# Fitting a minibinder to the helices of FlgN

A binder for the flagellar protein FlgN from Desulfolutivibrio faces a mixed surface, where leucines and aromatic rings lie among glutamates and arginines. It has to cover the greasy parts without burying a polar group that lacks a partner. The starting point is a 65-residue minibinder with two helices, the first of which makes most of the contacts.

Target sequence: MTSRIIASLNRQEKALALLAMLQREEFTHLRVLDPTKVAGLEFSIHELLRQIAVERTELRAIYATIVPAAKRLSEVIHTFSEDQRQRAQALYEGIDRREQACSRQAELNFKMALGFYDQSRSCVEFIQKQLVPTRNVYTAAGRYARATAEPTLVSGRM

Starting binder: MSRRDRDRARRIAKTAISLEMARLTLQKIQAQRRIRNGDDSDELQERVDDLSEQIDALEEEYRRL

All structures and binding effects here are computed, and none is measured. Each design is made from the running best and compared with it. Mutations are always in the binder.

## The middle of the first helix and its far end

The binder's Ala22 only grazes the target's Glu42, Ile45, His46 and Leu49. What happens to predicted binding with histidine in place of Ala22?

It improves, and this design becomes the running best. The histidine hydrogen-bonds to the target's Gln23 and Glu42 and rests against its Gln23, Ile45 and Ala106. The ring probably fills space that alanine left empty while giving the polar groups there a partner.

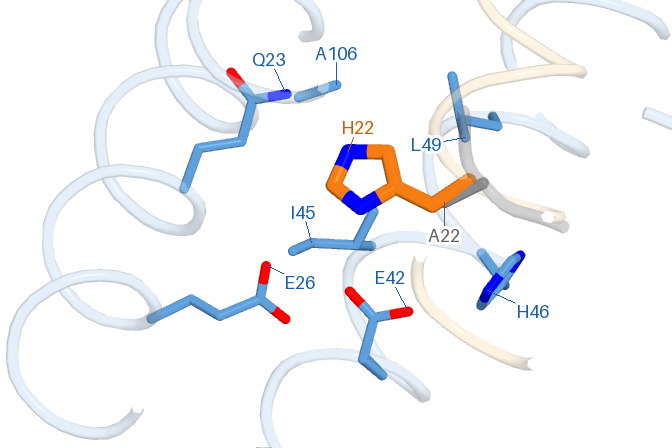
Histidine in place of Ala22 near the target's Gln23, Glu42 and Ile45, with the old side chain gray, the new one orange and target residues blue. Only one of the repeated predictions is pictured each time, with dashes for its possible hydrogen bonds; the text follows the consensus of the predictions, so the two can differ.

The binder's Asn37 hydrogen-bonds to the target's Tyr92, Gly38 brushes the target's Arg72, and Arg64 has no steady contact. Would methionine in place of Asn37, tryptophan in place of Gly38 and leucine in place of Arg64 make a stronger or a weaker candidate?

Weaker, the prediction suggests. Methionine lies against the target's Leu73 and Tyr92 but loses the bond to the tyrosine, tryptophan finds little to touch, and the binder shifts. The lost bond or the loss of a flexible loop glycine could be responsible.

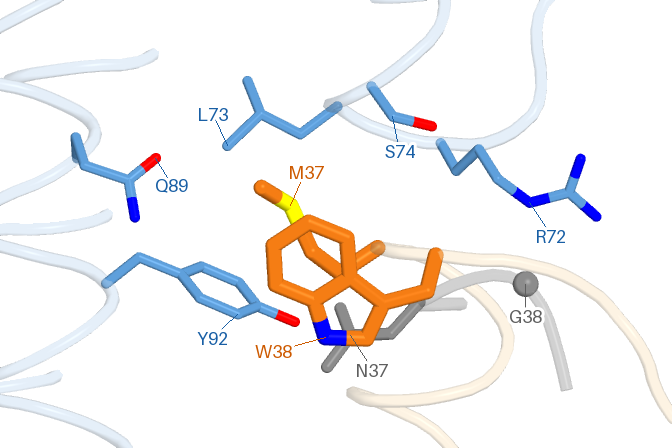
Methionine in place of Asn37 and tryptophan in place of Gly38, near the target's Arg72, Leu73 and Tyr92.

The binder's Glu20 sits against the target's Phe110 and forms a salt bridge with its Arg143. Is histidine in place of Glu20 likely to harm binding?

No, it is predicted to be neutral, and the running best stands. Histidine keeps the Phe110 contact without the salt bridge, which suggests that the bridge contributes little.

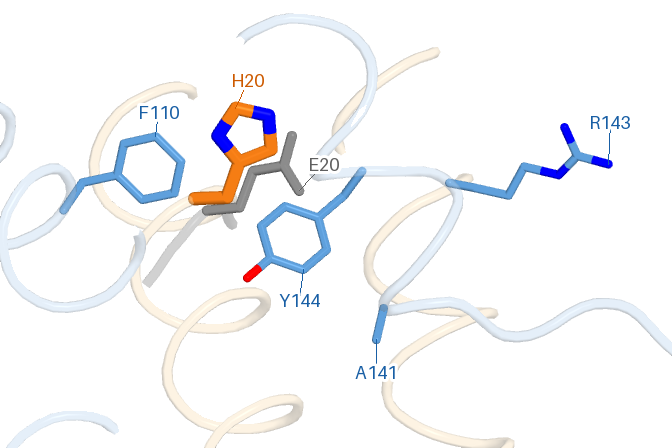
Histidine in place of Glu20, with the target's Phe110 and Arg143.

Besides Glu20 on the target's Phe110 and His22 between its Gln23 and Glu42, the binder has Arg36, which makes a backbone hydrogen bond to the target's Arg72 but lies near the like charges of its Arg56 and Arg60. With arginine in place of Glu20, alanine in place of His22 and glutamate in place of Arg36, does the binder hold on as well as before?

No, it is predicted to hold on less well. Glu36 forms salt bridges with the target's Arg56 and Arg60, and Arg20 still touches Phe110, but alanine gives up the histidine's hydrogen bonds. Undoing that earlier gain is the likeliest cause.

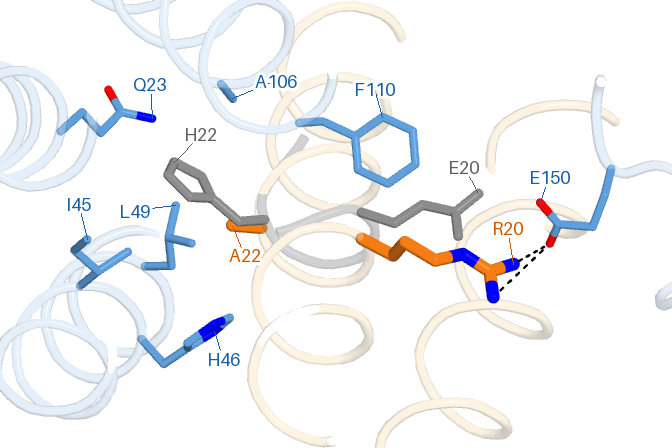
Arginine in place of Glu20 and alanine in place of His22, near the target's Gln23, Ile45 and Phe110.

The binder's Ser18 hydrogen-bonds to the target's Glu42 and His46, Glu20 leans on the target's Phe110, and Glu61 has no lasting contact. What happens to predicted binding with aspartate in place of Ser18, glycine in place of Glu20 and leucine in place of Glu61?

It gets weaker. Aspartate keeps the bond to His46 but sets a negative charge beside Glu42, while glycine hardly reaches Phe110 and tends to loosen a helix. Either could explain the decline.

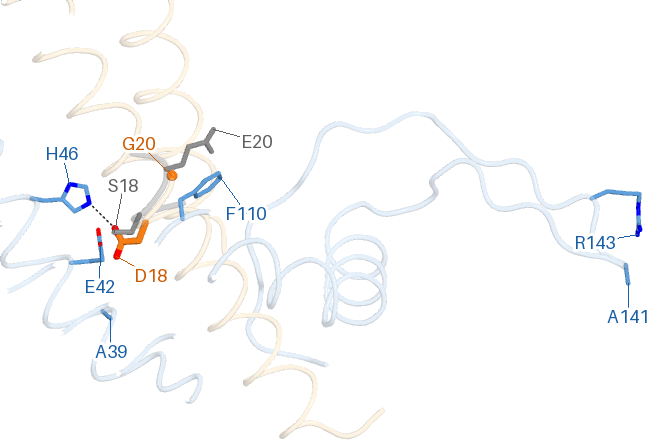
Aspartate in place of Ser18 and glycine in place of Glu20, near the target's Glu42, His46 and Phe110.

The binder's Gln30 hydrogen-bonds to the target's Ser103, Arg36 lies among the target's arginines, and Glu61 is free. Would histidine in place of Gln30, histidine in place of Arg36 and alanine in place of Glu61 make a stronger or a weaker candidate?

Neither, as it is computed to be about equivalent, so the mutations are not kept. His30 bonds to the target's Glu99, His36 bonds to its Arg60, and Ala61 touches its Leu131. These gains may be offset by the shifted binder losing its salt bridge and hydrogen bond to the target's Glu107.

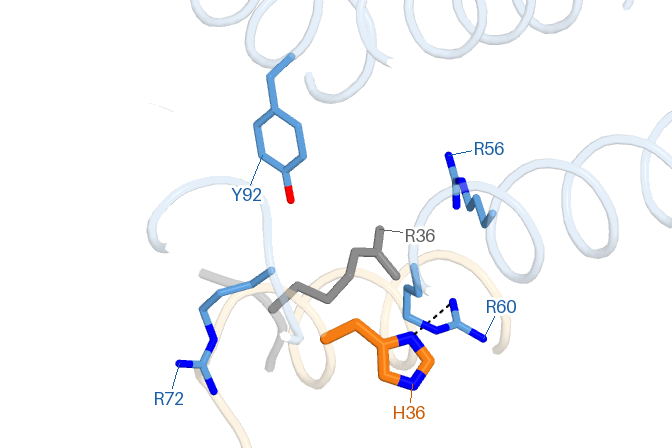
Histidine in place of Arg36, with the target's Arg56, Arg60 and Arg72.

## The aromatic patch and the center of the site

The binder's Ile12 nestles against the target's Leu33, Phe116, Tyr117 and Ser120. Is lysine in place of Ile12 likely to harm binding?

No, it is likely neutral in the model, and the running best is unchanged. The binder shifts, leaving position 12 with only a backbone hydrogen bond to Ser120. The contacts do not explain why so much lost packing costs so little.

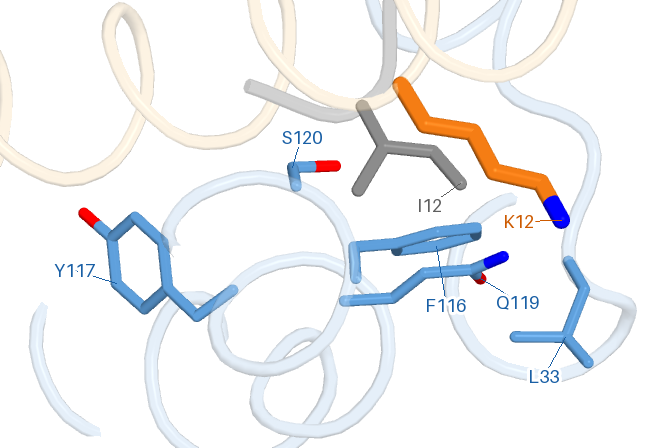
Lysine in place of Ile12, near the target's Leu33, Phe116, Tyr117 and Ser120.

The binder's His22 bonds to the target's Gln23 and Glu42, Arg23 lies on the target's Phe110 and pairs with its Glu107, and Glu60 has no steady partner. With alanine in place of His22, aspartate in place of Arg23 and alanine in place of Glu60, does the binder keep its grip?

No, its predicted hold is far weaker. Ala22 loses the hydrogen bonds, and Asp23 touches only the target's Ala106. An acid near Glu107 probably compounds the loss of the histidine.

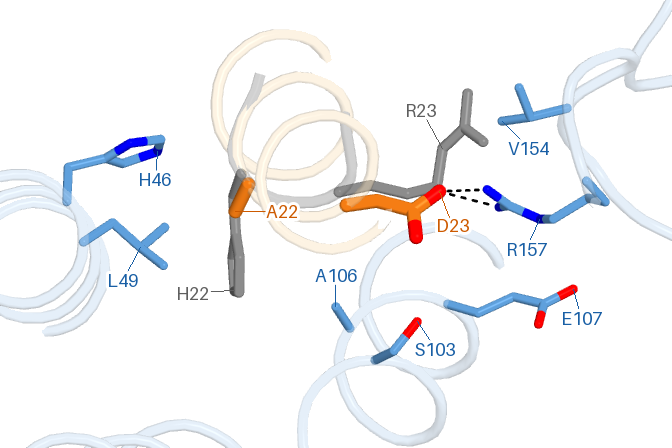
Alanine in place of His22 and aspartate in place of Arg23, near the target's His46, Ala106 and Glu107.

The binder's Arg8 skims the target's Leu33, His22 bonds to the target's Gln23 and Glu42, and Leu26 fits against the target's Leu49, Cys102 and Ser103. What happens to predicted binding with tyrosine in place of Arg8, phenylalanine in place of His22 and tyrosine in place of Leu26?

It gets far weaker, and the binder can no longer be placed reliably, so there are no new contacts to read. Phenylalanine cannot make the histidine's hydrogen bonds, and larger rings on neighboring turns may overcrowd the center.

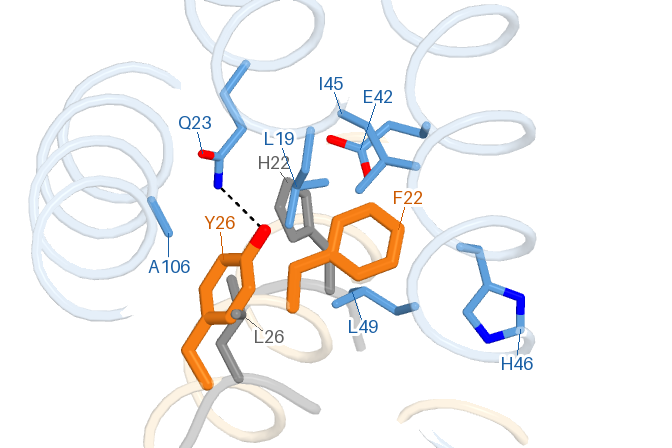
Phenylalanine in place of His22 and tyrosine in place of Leu26, with the target's Gln23, Glu42 and Leu49.

The binder's Ala16 touches the target's Tyr117, Glu20 meets the target's Phe110 and Arg143, and Arg36 sits near the target's Arg56, Arg60 and Arg72. Would leucine in place of Ala16, histidine in place of Glu20 and glutamate in place of Arg36 make a stronger or a weaker candidate?

Stronger, by the prediction, and all three mutations enter the running best. Leu16 reaches the target's Ala113 as well as Tyr117, His20 stays on Phe110, and Glu36 rests against Arg72. The binder shifts, and its Gln32 now bonds to the target's Arg56. Since His20 was neutral alone, the gain plausibly comes from fuller packing at 16, relief of repulsion at 36, or both.

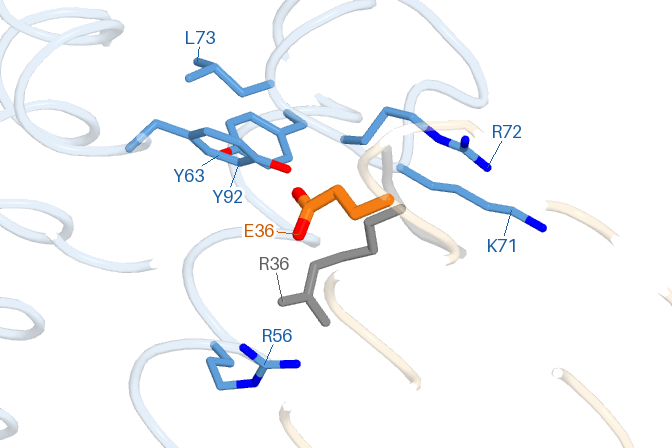
Glutamate in place of Arg36, with the target's Arg56, Arg72 and Tyr92.

## Around the target's Glu107 and Phe110

The binder's Arg23 lies along the target's Ala106 and Phe110 and forms a salt bridge with its Glu107. The binder's Gln32 bonds to the target's Arg56, while Leu44 has no steady contact. Is the combination of histidine in place of Arg23, glutamate in place of Gln32 and valine in place of Leu44 likely to be harmful?

No, the predicted effect is about neutral, and none is carried forward. His23 touches Glu107 and Phe110 without a salt bridge, while Glu32 gains one with Arg56. The changes may cancel, or each may matter little.

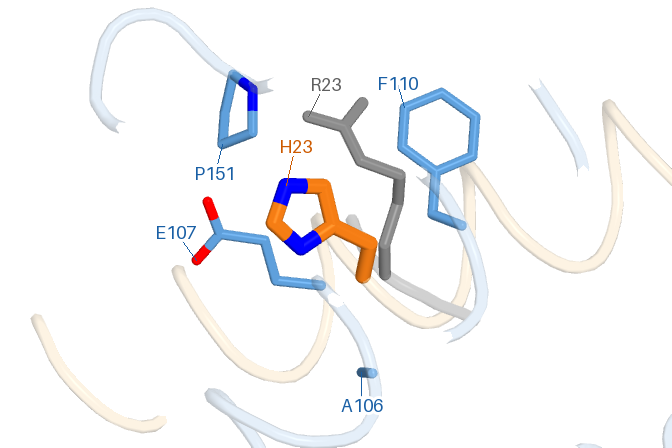
Histidine in place of Arg23, near the target's Ala106, Glu107 and Phe110.

The binder's Leu19 contacts the target's Glu42 and Asn109, His20 contacts the target's Phe110, and Arg23 pairs with the target's Glu107. With histidine in place of Leu19, isoleucine in place of His20 and phenylalanine in place of Arg23, does the binder hold on as well as before?

No, it is expected to hold on far less well. His19 gains hydrogen bonds to the target's Glu26 and Glu42, and Ile20 keeps the Phe110 contact, but Phe23 lies against Glu107 with no polar group to offer. Covering that charge, or burying a polar ring at 19, may cost more than the new bonds return.

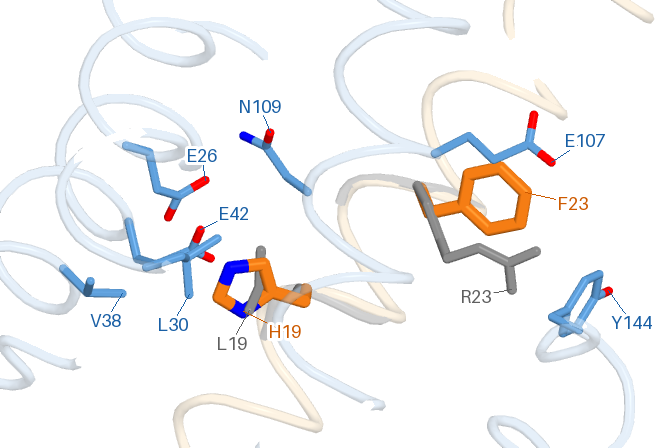
Histidine in place of Leu19 and phenylalanine in place of Arg23, near the target's Glu26, Glu42 and Glu107.

## The two ends of the interface and the stretch between

The binder's Ala9 scarcely meets the target's Cys123. What happens to predicted binding with glutamine in place of Ala9?

Very little, and the running best stays. Glutamine also only brushes Cys123, so this position seems peripheral.

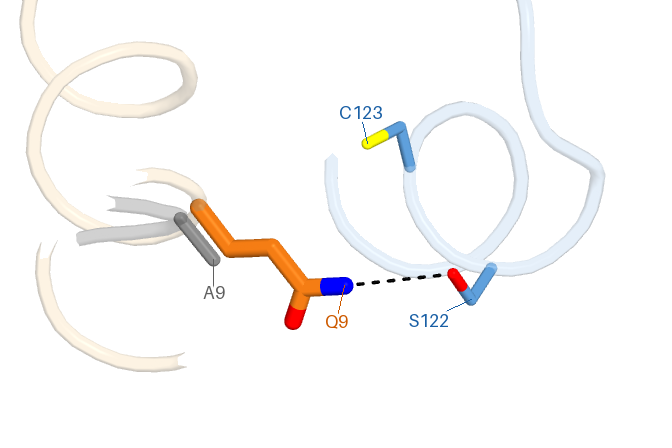
Glutamine in place of Ala9, beside the target's Ser122 and Cys123.

The binder's Arg23 pairs with the target's Glu107. Its Arg33 lies on the target's Tyr92 and Asp96 and pairs with Glu99, and its Glu36 touches the target's Arg72. Would glutamine in place of Arg23, methionine in place of Arg33 and lysine in place of Glu36 make a stronger or a weaker candidate?

Much weaker, according to the model. Gln23 still touches Glu107 and Met33 lies on the target's Tyr92 and Ile95, but both salt bridges vanish. Lys36 brings positive charge back near the target's Arg56 and Arg60. A poorer match of charges overall is the probable reason.

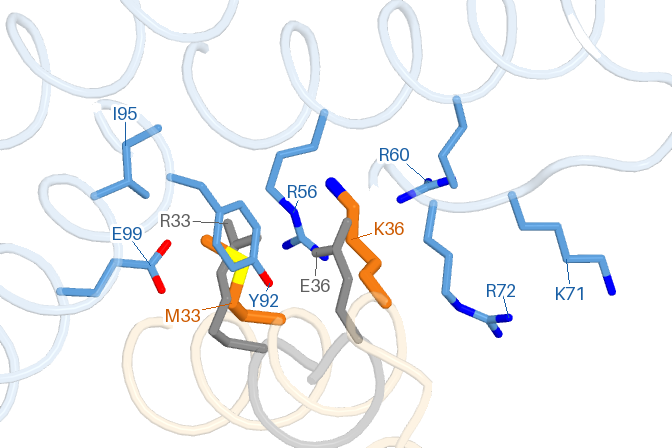
Methionine in place of Arg33 and lysine in place of Glu36, near the target's Arg56, Arg60, Tyr92 and Glu99.

In the running best, the binder's Ile12 now touches only the target's Tyr117. Is lysine in place of Ile12 likely to be harmful here?

No, it is again predicted to be neutral and is not kept. Lysine lies against the target's Phe116 and Tyr117, where its hydrocarbon stem can presumably stand in for isoleucine.

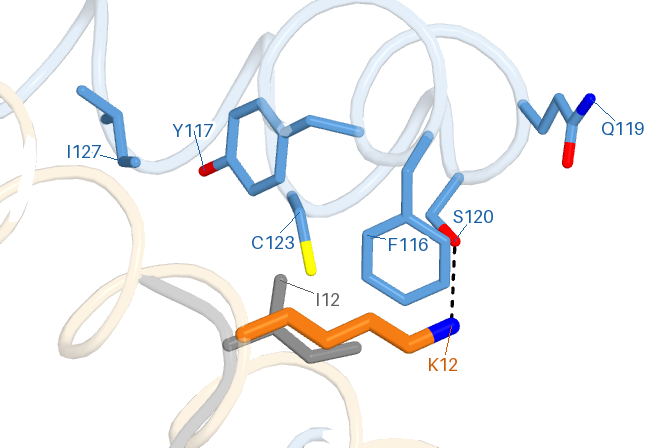
Lysine in place of Ile12, with the target's Phe116 and Tyr117.

The binder's Arg23 spans the target's Ala106, Glu107 and Phe110. With histidine in place of Arg23 as the only mutation, does the binder hold on as well as before?

Yes, about as well in the prediction, so arginine stays. Histidine touches the same residues without the salt bridge, and the binder's Leu16 and His20 pick up contacts with the target's Tyr144. The bridge appears dispensable when a polar side chain preserves the packing.

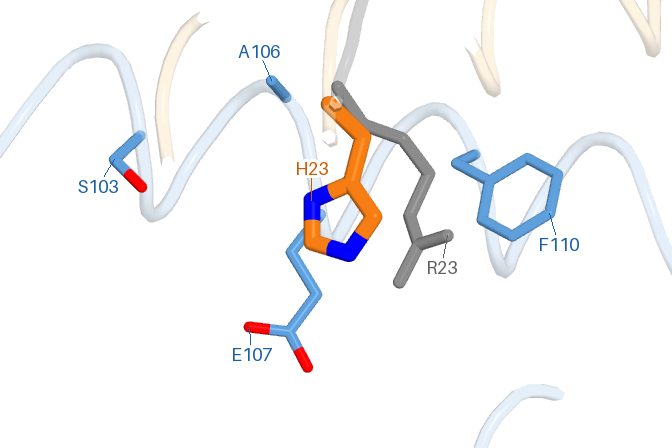
Histidine in place of Arg23, with the target's Ser103, Ala106, Glu107 and Phe110.

The binder's Ile17 has no steady contact, Gln30 bonds to the target's Ser103, and Arg33 meets the target's Tyr92, Asp96 and Glu99. What happens to predicted binding with valine in place of Ile17, leucine in place of Gln30 and leucine in place of Arg33?

It falls sharply, and the model finds no dependable placement for the binder. The leucines would probably leave a polar, acidic stretch of the target without partners, though no single mutation can be blamed.

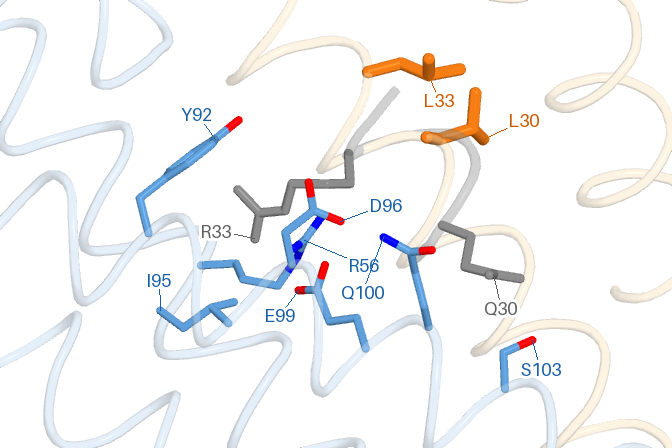
Leucine in place of Gln30 and of Arg33, laid onto the earlier design's pose near the target's Asp96, Glu99 and Ser103.

## What FlgN asks of a binder

The best design overall has leucine in place of Ala16, histidine in place of Glu20, histidine in place of Ala22 and glutamate in place of Arg36. It is predicted to bind far better than the start, with a confidently modelled interface.

Final binder: MSRRDRDRARRIAKTLISLHMHRLTLQKIQAQRRIENGDDSDELQERVDDLSEQIDALEEEYRRL

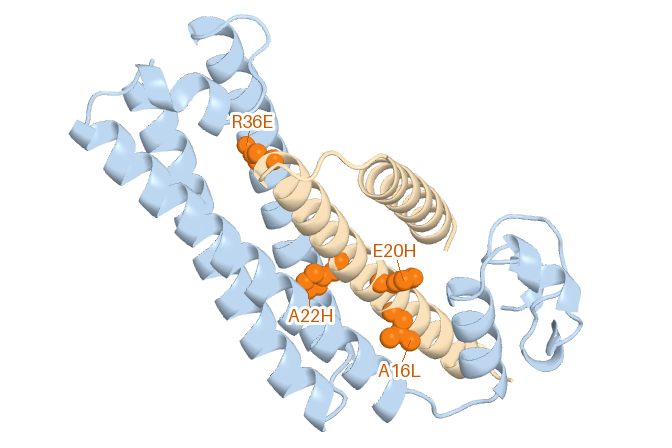
The whole final complex, with the target pale blue, the binder pale orange and the side chains that differ from the start as orange spheres.

The predictions most clearly favor histidine at binder position 22, where it fills space and bonds to the target's Gln23 and Glu42. Evidence for the other important positions comes mostly from combined mutations. It favors a small, uncharged hydrogen bonder at 18, facing the target's Glu42 and His46, and leucines at 16, 19 and 26, facing its Tyr117, Asn109 and Leu49 respectively.

Farther along, the predictions favor arginine or histidine at 23 against the target's Glu107 and Phe110, a polar residue at 30, arginine at 33 by the target's acids, and glutamate at 36 by its arginines. Positions 9 and 12 tolerate the changes tried, and 20 accepts glutamate or histidine against Phe110.

They disfavor designs that put acids at 18 or 23, larger aromatic rings at 22 and 26 together, or purely greasy side chains at 23, 30 and 33, where the target presents polar groups.